Editing a nanobody against a Leptospira ABC-three component protein

The starting design was a 115-residue nanobody modelled against ABC-three component system middle component 6 from Leptospira meyeri. All structures and binding effects here are a prediction model's best guesses, and nothing was measured.

Target sequence: MIMPSKVIKPKDSLVNIGHSIIQILITESRSIDELLEILQNGSLSIDLEKLYLTLNFLFQIDLIEIEDETQKIILKQPQI

Starting nanobody: QVQLVESGGALVQPGGSLRLSCAASGFTSSIPYVRWYRQAPGKEREWVAGMNLVRGRTSYEDSVKGRFTISRDDARNTVYLQMNSLKPEDTAVYYCNVFPYIHYWGQGTQVTVSS

Numbering is sequential along each chain, with no antibody scheme. The binder's CDR3 lay across the target's helical residues Tyr52, Leu55, Asn56 and Phe59. CDR1 shared that surface and reached Ile66, Asp68 and Gln71, CDR2 met Phe59 and Asp62, and the framework added contacts around Asp68. Each edit was compared with the best design so far, the parent.

The first trial was Y33F. In CDR1, Tyr33 rested on the target's Phe59, Ile66 and Asp68, hydrogen bonding to the last. The predicted change in binding was a large decrease. Phenylalanine kept the two hydrophobic contacts but left Asp68, and the binder's Tyr101 lost its hydrogen bond to target Asn56. Either loss may have contributed.

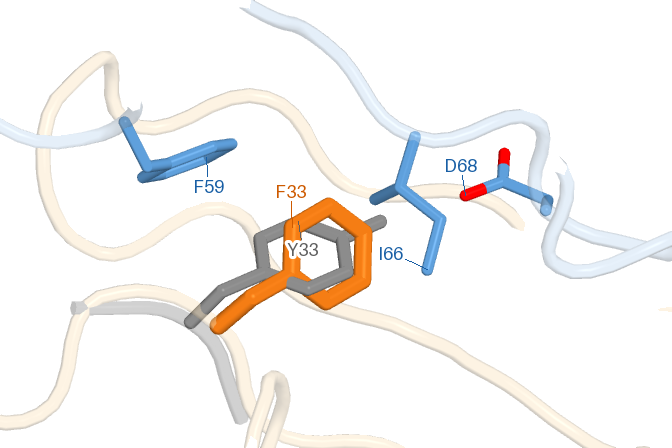
Y33F beside target Phe59, Ile66 and Asp68, with the old side chain gray, the new one orange and target residues blue. Dashes in these pictures mark polar contacts in a single prediction; the text counts only contacts that most of the models share.

Next came Y101F in CDR3, where Tyr101 lay against target Tyr52 and bonded to Asn56. By the model's reckoning, this was a much weaker binder than the parent. The ring still met Tyr52, but the hydrogen bond went, as did binder Pro32's contact with Asn56. The hydroxyl probably helps seat the loops on that helix.

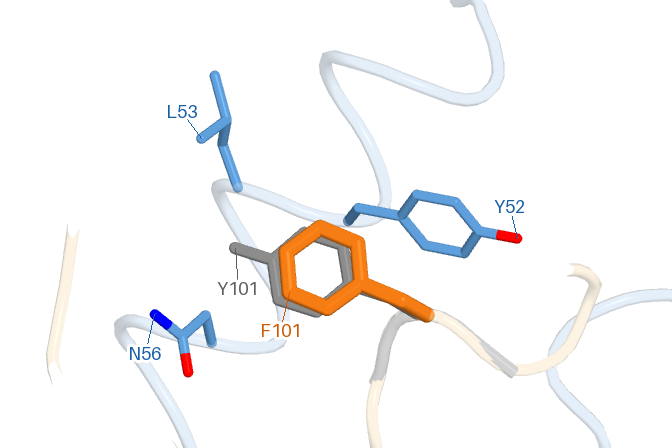
Y101F with target Tyr52, Leu53 and Asn56.

S29V replaced a CDR1 serine that also hydrogen bonded to target Asn56. The prediction was that it favored complex formation, and it became the parent. Valine gave up the bond and only grazed Leu53 and Asn56, so the contacts do not readily explain the gain.

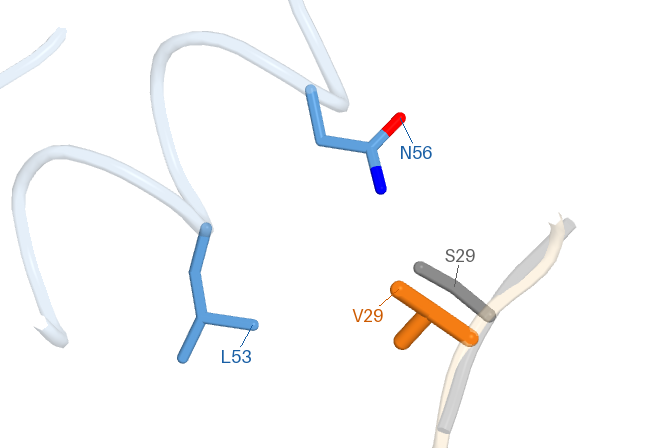
S29V with target Leu53 and Asn56.

F99V changed a CDR3 phenylalanine that sat against target Phe59, Ile66 and Ile73. Against the parent, it won on predicted affinity and was carried forward alongside S29V. Valine retained Phe59 and Ile66. Elsewhere, the binder's Trp47 and Val54 picked up target Gln71 and Gln60 respectively, and its Asn52 bonded to Glu65, while its Tyr33 let go of Phe59 and Asp68. The smaller side chain may have let CDR2 and the framework settle closer.

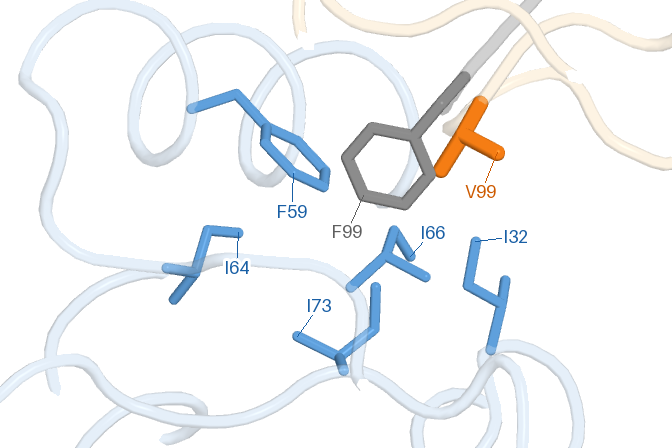
F99V with target Ile32, Phe59, Ile66 and Ile73.

In CDR2, V54W replaced the valine touching target Gln60. Computed binding fell sharply. Tryptophan reached both Phe59 and Gln60, but the nanobody shifted, breaking its Ser30 backbone bond to Gln60 and its Tyr101 packing against Asn56. The indole was probably too bulky for the existing fit.

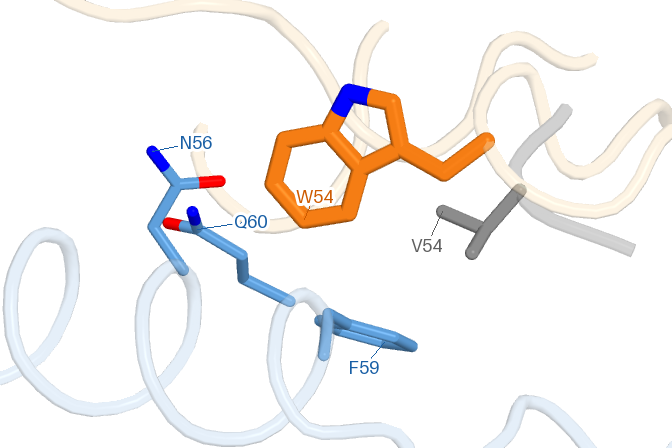
V54W with target Asn56, Phe59 and Gln60.

V99I added one carbon to the CDR3 valine lying on target Phe59 and Ile66. The model judged it a weaker binder than the parent. Isoleucine kept both partners, but the neighbouring Pro100 and Tyr101 lost their hold on target Asn56, hydrogen bond included. Even this much extra volume may displace the loop.

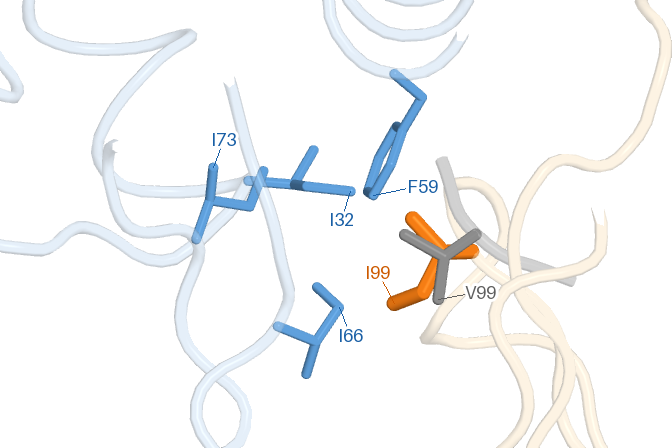
V99I with target Ile32, Phe59, Ile66 and Ile73.

Y33N returned to the CDR1 tyrosine, which now touched only target Ile66. The edit was predicted to strongly disfavor complex formation. Asparagine still reached Ile66, and binder Tyr104 gained target Tyr52. However, binder Trp47 left Gln71, and Arg57 in CDR2 lost its packing against Glu65 and its bond to the Ile66 backbone. Perhaps the whole tyrosine, ring and hydroxyl, supports the surrounding contacts.

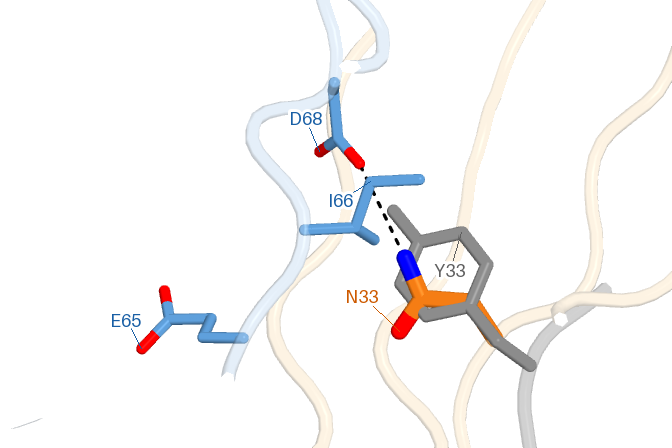
Y33N with target Glu65, Ile66 and Asp68.

V29Y replaced the CDR1 valine that brushed target Leu53 and Asn56. It roughly tied with the parent on predicted affinity, so valine stayed. Tyrosine leaned on target Ile8 and Leu53, while binder Asn52 and Ser59 added packing against Glu65 and Asp68 respectively. More contact brought no evident benefit, suggesting a tolerant edge position.

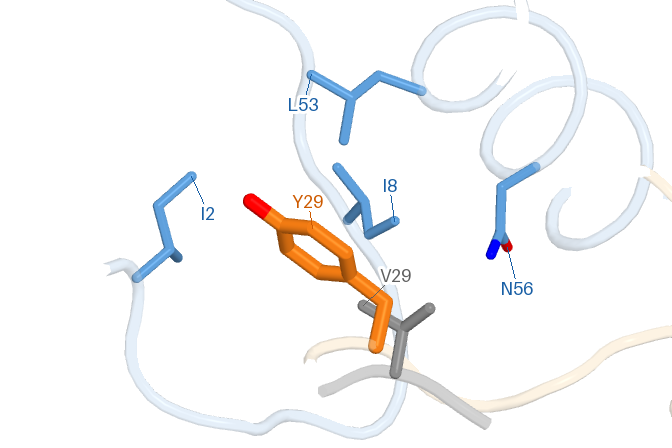
V29Y with target Ile2, Ile8, Leu53 and Asn56.

S59A removed a CDR2 hydroxyl that hydrogen bonded to target Asp68. The predicted change in binding was essentially none, and the parent stood. Alanine still touched Asp68. The bond may be worth little because water can satisfy both partners instead.

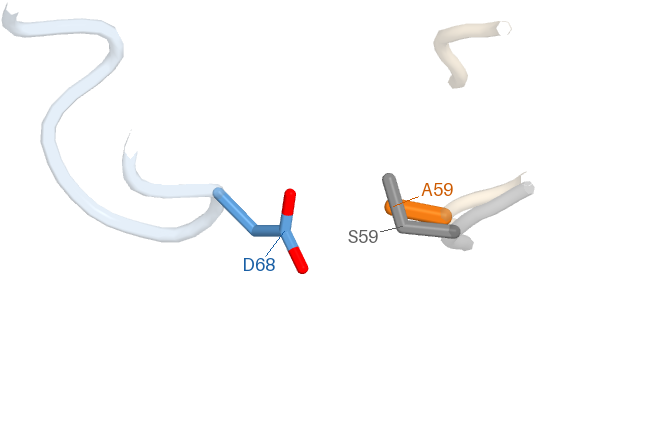
S59A with target Asp68.

N52R changed the CDR2 asparagine bonded to target Glu65. As modelled, the variant bound more weakly than the parent. Arginine formed a salt bridge with Asp68 and bonded to the Ile66 backbone, but binder Val54, Arg55 and Arg57 lost their packing against Gln60, Asp62 and Glu65 respectively. Fitting the long side chain apparently cost the loop more than the charge pair returned.

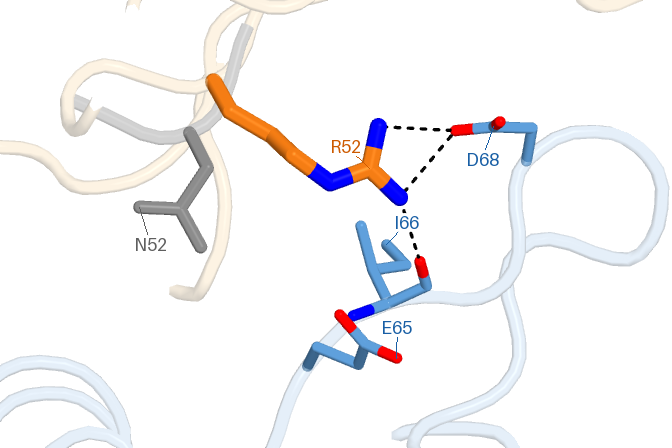
N52R with target Glu65, Ile66 and Asp68.

S30L altered a CDR1 serine whose backbone hydrogen bonded to target Asn56 and Gln60. According to the prediction, it disfavored complex formation. Both bonds survived, so the contacts leave this result unexplained.

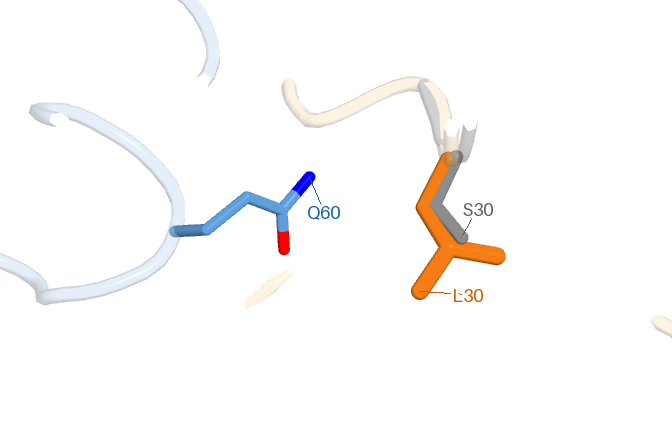
S30L with target Gln60.

R35D reversed the charge of the CDR1 arginine bonded to target Gln71. Against the parent, it lost heavily on predicted affinity. The model could not place this nanobody reliably, leaving no contacts to interpret. Repulsion from the target's nearby Asp68 and Glu69 is a plausible cause.

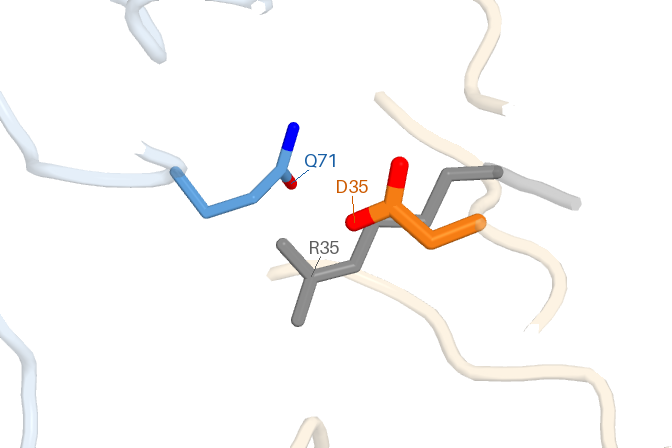
R35D with target Gln71.

P32T replaced the CDR1 proline nestled against target Asn56 and Phe59. Predicted binding dropped steeply. Threonine kept those contacts, and binder Val29 and Val54 gained others, but Ser30 lost both backbone bonds to the target and Val99 left target Ile66. Proline's rigid ring probably holds CDR1 in the shape those bonds need.

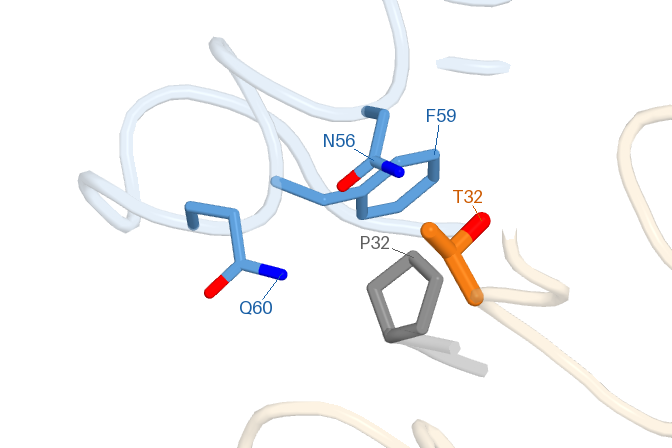
P32T with target Asn56, Phe59 and Gln60.

H103Y changed a CDR3 histidine that touched target Leu48 and hydrogen bonded to Asp33 and Tyr52. The model rated it a weaker binder than the parent. Tyrosine kept Leu48 and Asp33 but missed the Tyr52 bond. Binder Tyr101 also lost packing against Asn56, although Asn52 gained some against Glu65. Histidine's compact ring, with two nitrogens, seems better suited to bridging two partners.

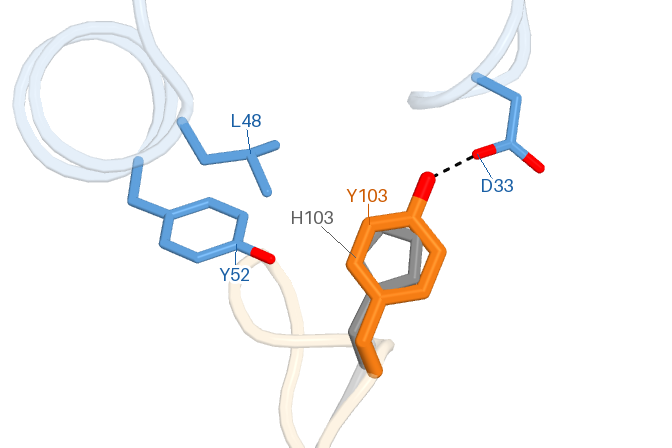
H103Y with target Asp33, Leu48 and Tyr52.

R35N put a neutral amide in place of the CDR1 arginine bonded to target Gln71. It was expected to disfavor complex formation, going by the model. Asparagine preserved that bond, binder Trp47 traded Gln71 for Glu69, and binder Ser59 gained packing against Asp68. Since neutral cost less than negative, positive charge probably matters beside this acidic loop, though length may too.

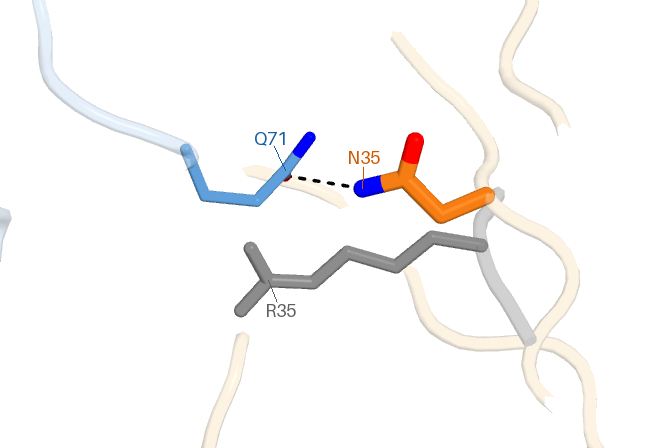
R35N with target Gln71.

P32N swapped the CDR1 proline on target Asn56 and Phe59 for asparagine. It fell far behind the parent on predicted affinity. Asparagine kept both contacts and added a hydrogen bond to Asn56, and binder Val29 and Arg55 gained contacts as well. Yet the binder's Ser30 again lost both backbone bonds, and its Pro100 left target Leu55. As with threonine, loop shape seems to have outweighed the additions.

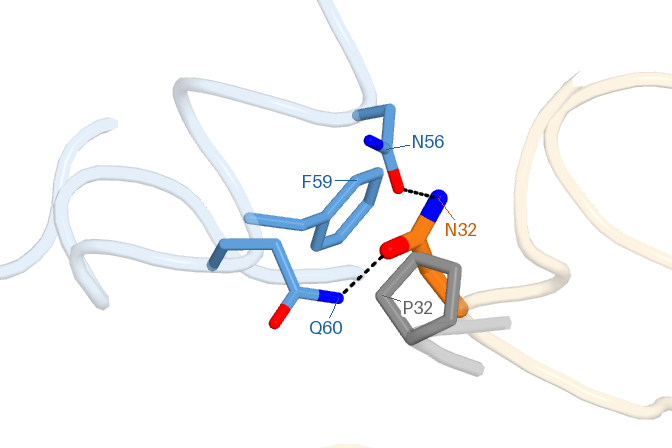
P32N with target Asn56, Phe59 and Gln60.

The best design overall carried S29V and F99V. It was predicted to bind far better than the starting nanobody, with a confidently modelled interface.

Final nanobody: QVQLVESGGALVQPGGSLRLSCAASGFTVSIPYVRWYRQAPGKEREWVAGMNLVRGRTSYEDSVKGRFTISRDDARNTVYLQMNSLKPEDTAVYYCNVVPYIHYWGQGTQVTVSS

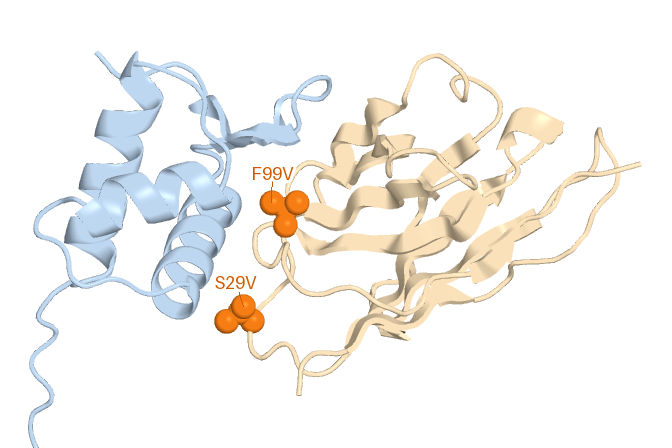
The final complex, with the target pale blue, the binder pale orange and the side chains changed by S29V and F99V as orange spheres.

For this target, the predictions favor a binder that surrounds Asn56 and its helix. That means proline at binder position 32, serine at 30 with its backbone bonded to the helix, and tyrosine at 101, with histidine at 103 bridging target Asp33 and Tyr52. At the target's hydrophobic Phe59 and Ile66, they prefer valine at 99 over isoleucine or phenylalanine, along with tyrosine at 33. Near the acidic stretch from target Glu65 to Glu69, they favor arginine at 35 and asparagine at 52, and the binder's Arg57, never itself edited, supplied salt bridges there.

There is some freedom at binder position 29, where valine and tyrosine fared alike, and at 59, where serine and alanine did. The predictions argue against extra bulk at 52, 54 or 99, negative charge at 35, removing the hydroxyl at 33 or 101, and any new contact that costs the existing hydrogen bonds of Ser30 or Tyr101.